The target was the N-terminal Rossmann domain of ketol-acid reductoisomerase (NADP(+)) from Blochmanniella pennsylvanica, an enzyme of branched-chain amino acid biosynthesis. The binding site spanned loops, strands and helices, and included nonpolar, acidic and basic side chains.

Target sequence: LKHLGKCRFMSNNEFSNGIQALLSKKVAIIGCGSQGLNQGLNMRDSGVNITYALRRESILNKQESWARATRNGFPVGTYDEIIPKSDVVINLTPDKCHTSVIRQIEPLMKHGSTLGYSHGFHIVEVGEKIRQDITVIMVAPKCPGTEVRQEYQRGFGVPALIAVHEENDTYDMGMTLAKSWAFALGSHRAGVLES

The starting design was a helical minibinder of 79 residues: GRSPRGARARNFRLVNATFSRLIAEVVLYRRSGGDERIIRRIRRRMRRDRREYRNDEDVLQAVFFVDRWLERVVAALRQ

Backbone model:
């Protein structure tokens, strides 16, 4: 409980700009599991341009992540096809995959683009150094993906933690982007904490 | 000693663990159709923590957040 009190509890006024920071952005989500699908559904309903980037094997073998994204009408492609065009790349693959995924996508990411994640903070925080031009942010809704979606659909949201990696925030845009992402999930309605 | 990045990661894990426990209870509240025993149990824990740690500003801020969050959760279920 004491650790939760160390976070900054953000006021509703801090979210008055909505998804403005994301409106002109191409946002790619890597992985289409529970968080991947449900965050994408909320963000698209909020007006964000969402595409899924999946492993080639998942697409070729029509695995469940491909089926979930396609069934819900999202554009899908491989990392090579999607990441070079993306302004924001949100890695929602399982924690154990993060090192491998980051190694694959970092060379593909545009100069000055943003890497986001919602889980696996430990792996990203203590893992390999990320290019200095990449902004690194976290938005972590604190519910299973199905609840993230269900609360949004009923006009509410789930609380979320956000963080900006100070060492990877060259353009001072990390907090603005993280707030827009949290807004797009609906989390501003339940409460957003900056860690 | 530990690096600033390592200390930040450890603190974040502890925040996540605390939050996850509270969230699991709120999910049960919602899935039960609003079982008020769940909310009352959380509020009792918050009142106890407020009394026991009355001189700890971090705990008091956390209790304040949880109380405000629960108000929003209850209001949202009534809609």

Every structure and every effect on binding described here was computed, and none was measured in an experiment. Each mutant was made from, and compared with, the best design up to that point, called the incumbent. All changes were made in the binder.

## Mutant 1: R5Y, N16Q, A62W

With R5Y, N16Q and A62W, predicted affinity fell. On the binder's first helix, R5 had no consistent partner and N16 hydrogen-bonded to target K142, while A62 on the third helix grazed target F9.

The mutant could not be placed reliably on the target, so its contacts were unknown. A longer amide may have spoiled the hydrogen bond, or tryptophan may have been too bulky, but neither change could be singled out. The starting design remained the incumbent.

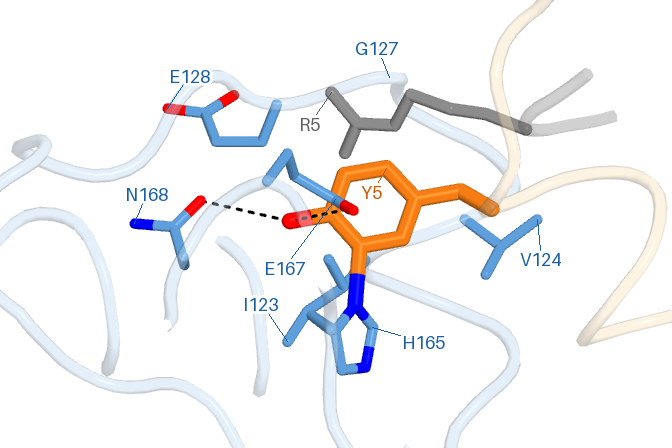
R5Y near target V124, E128 and E167, with the old side chain in gray, the new one in orange and target residues in blue. Here and below, any dashes link polar atoms that lie close in one sampled model; the description keeps to bonds found in a majority of the models.

## Mutant 2: A76D

A76D raised predicted affinity sharply. The alanine, on the third helix, had rested against target F156, whereas the aspartate formed a salt bridge with target R154. The binder also shifted, bringing its F12 against target C7 and its V15 and A62 against target F9, while its R30 lost packing with target E151.

Giving the target's arginine an oppositely charged partner probably helped, although the new pose may have contributed too. This mutant became the incumbent.

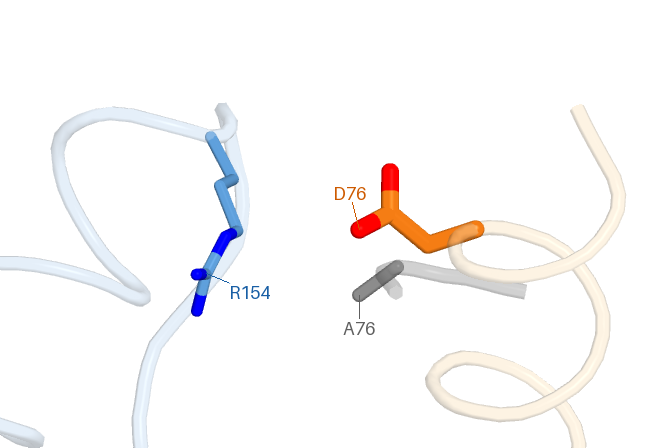
A76D beside target R154, with the old binder laid onto the new pose.

## Mutant 3: Q61F, A62F, F65Y

The combination of Q61F, A62F and F65Y was strongly disfavored by the calculation. All the original residues lay on the third helix against target F9, and binder F65 also met target G191.

No dependable model of the new complex emerged. Crowding was a plausible cause, since every change added bulk around the same target ring. The incumbent was kept.

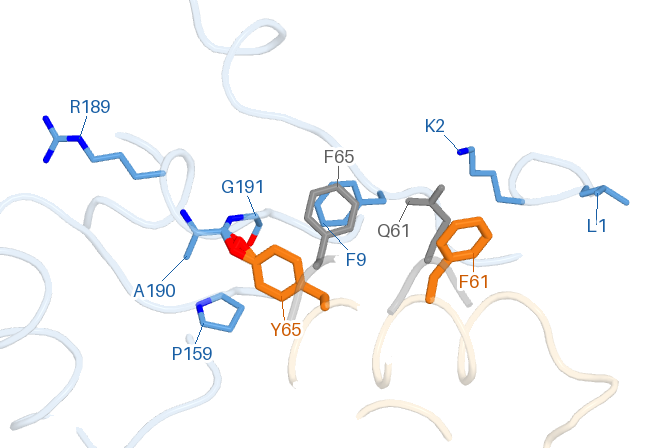
F65Y and Q61F, with target residues including F9, P159 and G191.

## Mutant 4: R8E, N16I, W69I

Computed binding went down steeply with R8E, N16I and W69I. In the incumbent, binder R8 had no regular contact and binder N16 hydrogen-bonded to target K142. W69, on the binder's third helix, nestled among target C143, E151, F156, V158, P159 and A190 and hydrogen-bonded to the backbone of target G157.

An isoleucine side chain can neither form such hydrogen bonds nor cover as much surface as tryptophan. That offered a likely explanation, but the mutant's placement was uncertain and the changes came together. None was retained.

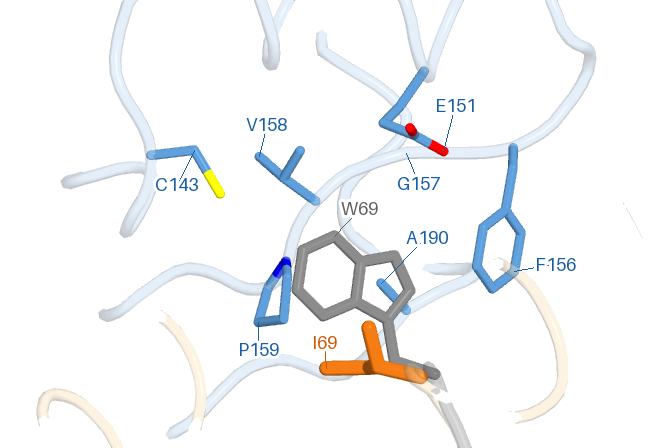
W69I laid onto the earlier pose, among target residues including F156, G157, P159 and A190.

## Mutant 5: F65V

F65V came out far ahead in the prediction. Phenylalanine at this third-helix position had contacted target F9 and G191; valine kept both and added target L193. As the pose shifted, binder F19 reached target A160, binder D58 hydrogen-bonded to the backbone of target C7, and binder Q61 settled against that same cysteine. In exchange, binder F12 left target C7, and binder V15 and F19 left target F9.

A smaller side chain can improve an interface, here perhaps by letting the helix seat more comfortably. F65V joined A76D in the incumbent.

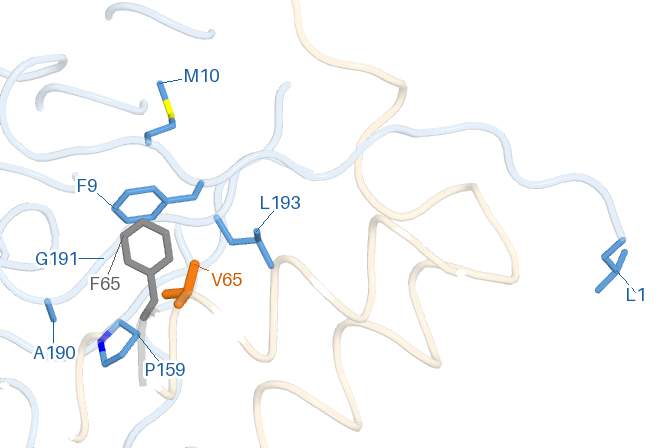
F65V with target residues including F9, G191 and L193.

## Mutant 6: N16M

N16M left predicted affinity about the same. On the first helix, asparagine's hydrogen bond to target K142 gave way to methionine lying against target F121, K142 and L161. The added nonpolar contact may have compensated for the lost polar one. The incumbent kept its asparagine.

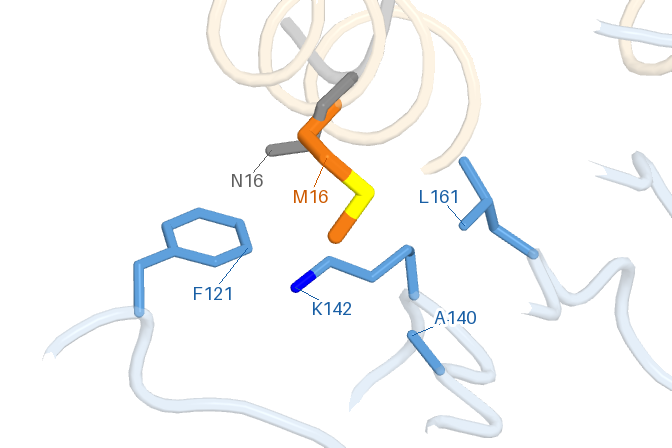
N16M among target F121, A140, K142 and L161.

## Mutant 7: V27Q

V27Q underperformed in silico. Valine, on the first helix, had leaned against target E147. Glutamine preserved that contact, hydrogen-bonded to the same glutamate and reached target C143, while binder R30 regained packing with target E151.

These added contacts did not explain the decline. One possibility was that stripping water from a flexible amide and holding it still cost more than the hydrogen bond returned. Valine stayed.

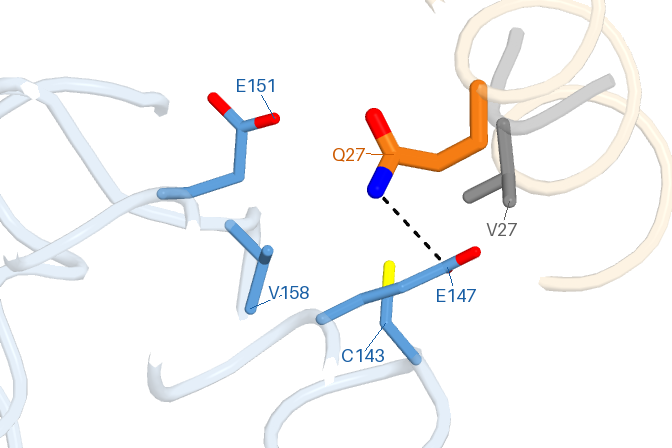
V27Q near target C143, E147, E151 and V158.

## Mutant 8: S3N, R8E, F12H

Together, S3N, R8E and F12H made little difference to computed binding. Binder position 3, in a loop, went from no lasting contact to brushing target E167. On the first helix, R8E removed the salt bridge that the arginine by then made with that glutamate. Binder F12 had lain against target F121, L161 and S195, whereas histidine only skimmed the serine. Binder Q61 also lost target C7.

The contacts did not reveal why these losses were tolerated. The incumbent stood.

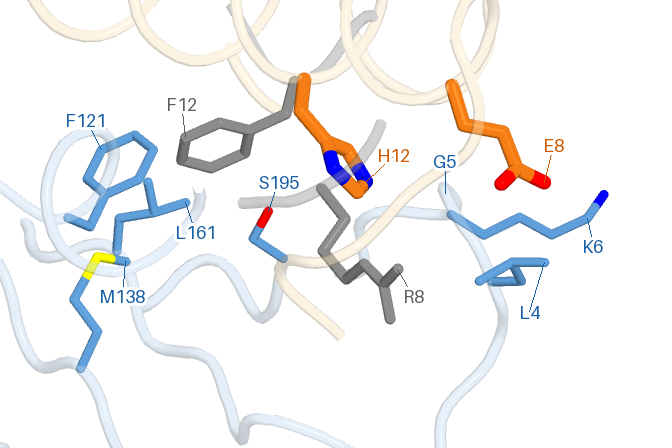
F12H and R8E, with target residues including L4, F121, L161 and S195.

## Mutant 9: N11Y, F19D, E57D

Predicted affinity fell heavily with N11Y, F19D and E57D. Binder N11 had lacked a stable partner, and binder E57 had only grazed target K6. By contrast, F19 on the binder's first helix had fitted against target K142, P159, A160, L161 and L193.

Putting a carboxylate into that largely nonpolar patch was the likeliest problem, despite the nearby lysine. With simultaneous changes and no trustworthy pose, this remained an inference. The mutant was set aside.

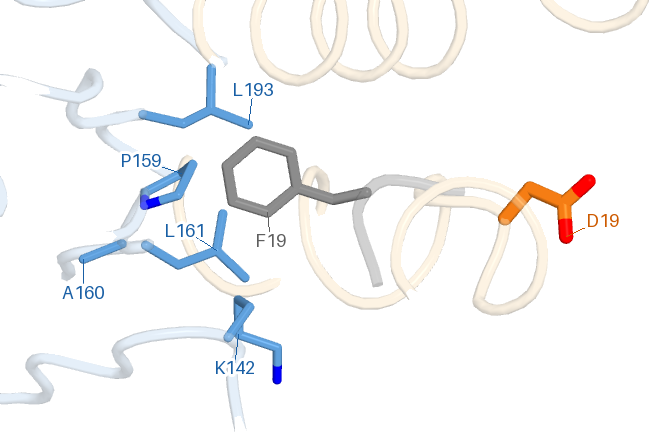
F19D laid onto the earlier pose, with target K142, P159, A160, L161 and L193.

## Mutant 10: E57K

E57K came out roughly level in the prediction. On the third helix, a faint contact with target K6 was exchanged for a faint one with target H3. The position was probably too peripheral for even a charge reversal to matter, and the change was not kept.

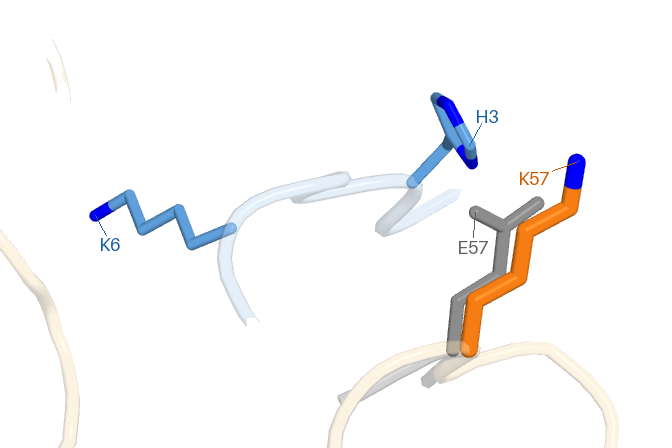
E57K near target H3 and K6.

## Mutant 11: R5Y

On its own, R5Y left computed binding essentially unchanged. The first-helix arginine had no persistent contact in this incumbent, and tyrosine only just reached target E167. This suggested that the first mutant's decline owed more to N16Q or A62W, although the surrounding design had since changed. Arginine was retained.

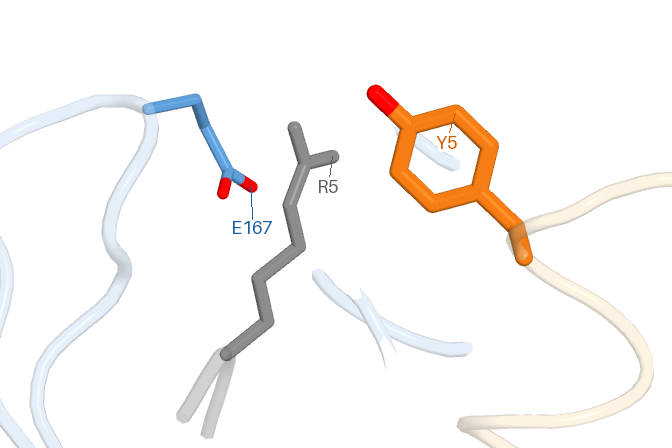
R5Y near target E167, with the old binder laid onto the new pose.

## Mutant 12: A9I, I23M, D56N

The calculation favored A9I, I23M and D56N in combination. On the first helix, isoleucine at position 9 reached target V124, where alanine had made no regular contact. Methionine at 23 lay against target K142 and P159, as its predecessor had. Binder loop position 56 engaged the target neither before nor after.

Elsewhere, binder S20 gained a hydrogen bond to target K142, binder V27 met target C143, and binder V65 met target P159. Binder R30 and Q61 lost packing with target R154 and C7, respectively, and binder R72 lost its hydrogen bond to the backbone of target R189.

Extra nonpolar contact at position 9 was a reasonable explanation, but no mutant isolated it. All three changes entered the incumbent.

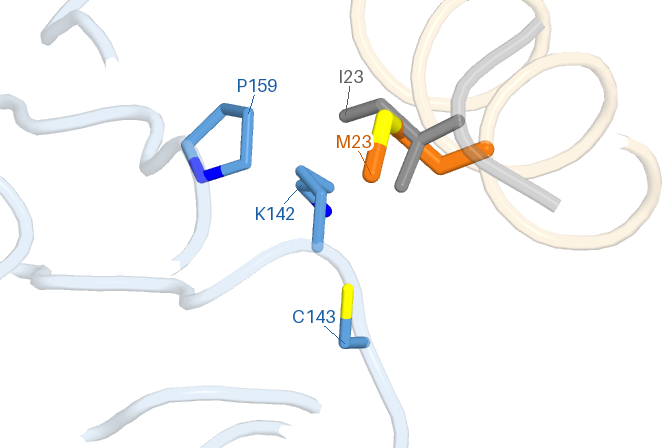
I23M beside target K142, C143 and P159.

## Mutant 13: I39L

I39L performed about as well as the incumbent in silico. Neither side chain at this second-helix position held a contact with the target. Binder R30 gained a salt bridge with target E147 and a hydrogen bond to target Q150, without evident benefit. The change was dropped.

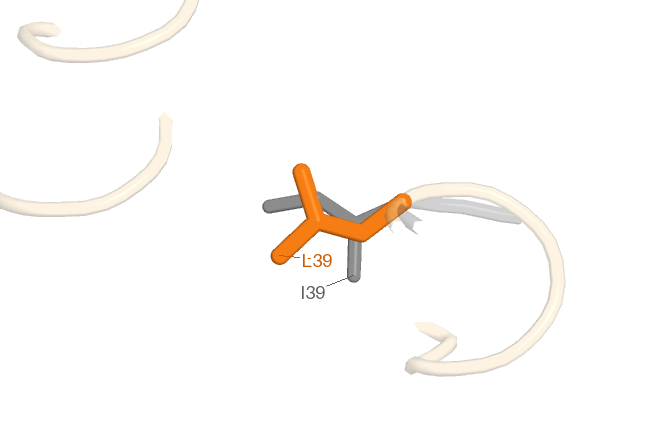
I39L, with no target residue close enough to be drawn.

## Mutant 14: I9L, F19Q, Q61F

The mutant carrying I9L, F19Q and Q61F came out far behind in the prediction. Leucine at 9 lost touch with target V124. Glutamine at 19 kept target K142 but gave up target P159, A160, L161 and L193. Phenylalanine at 61 pressed against target F9 and L193, which glutamine had only brushed, but binder F64 and R68 lost target F9, and that arginine also lost its hydrogen bond to the backbone of target A190.

As with F19D, a polar replacement at 19 accompanied a large decline, suggesting a need for a nonpolar side chain there, though neither change was tested alone. The incumbent held.

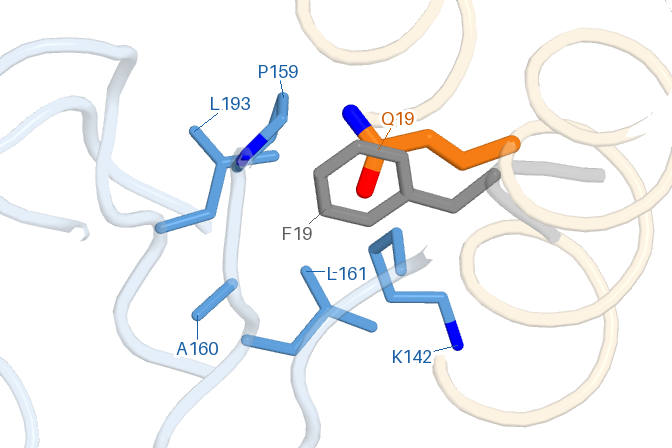
F19Q among target K142, P159, A160, L161 and L193.

## Mutant 15: L28A, W69Y, D76S

Predicted affinity hardly moved with L28A, W69Y and D76S. Position 28, on the first helix, had no consistent partner in either form. Tyrosine at 69 kept target P159 and A190 and added target F156, but lost target C143, E151 and the hydrogen bond to target G157. Serine at 76 reduced the salt bridge with target R154 to a glancing contact, and binder V65 left target P159.

Another aromatic ring may have substituted adequately for tryptophan. Given the earlier gain from A76D, however, the contacts left the tolerance of serine unexplained. These changes were not adopted.

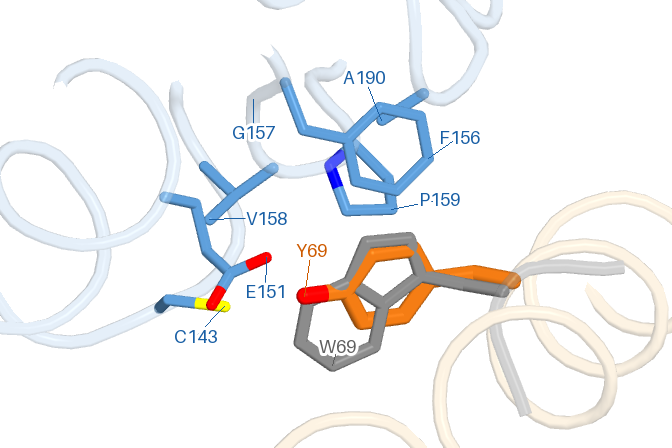
W69Y among target residues including C143, E151, F156, P159 and A190.

## The best design

The best design overall was mutant 12, which carried A9I, I23M, D56N, F65V and A76D and far outperformed the starting design in silico, with a confidently predicted interface.

Final sequence: GRSPRGARIRNFRLVNATFSRLMAEVVLYRRSGGDERIIRRIRRRMRRDRREYRNNEDVLQAVFVVDRWLERVVADLRQ

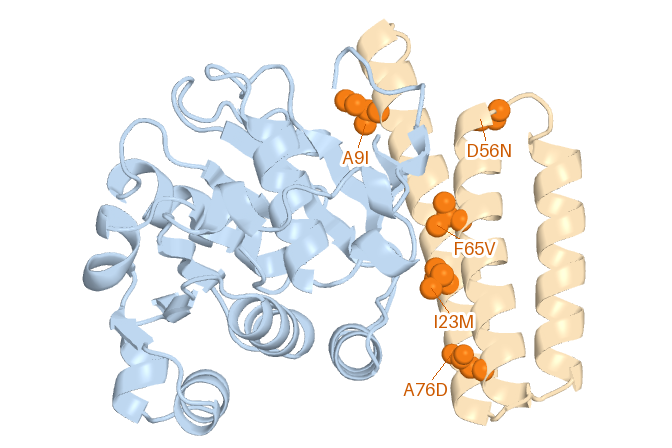
The whole final complex, with the target in pale blue, the binder in pale orange and side chains that differ from the start as orange spheres.

## What the predictions favored

The binder's first and third helices carried the modelled interface. On the first, the predictions favored a large nonpolar side chain at 19, facing target P159, L161 and L193, and valine over glutamine at 27. Either asparagine or methionine served at 16, beside target K142. Isoleucine at 9 and methionine at 23 were favored as part of a group.

On the third helix, the clearest preferences were compact valine at 65, against target F9 and G191, and aspartate over alanine at 76, opposite target R154. An aromatic ring at 69 appeared to suit the surface around target P159 and A190.

The choices to avoid, all inferred from combined changes, were polar or charged residues at binder position 19, added aromatic bulk across 61, 62 and 65, and isoleucine at both 16 and 69.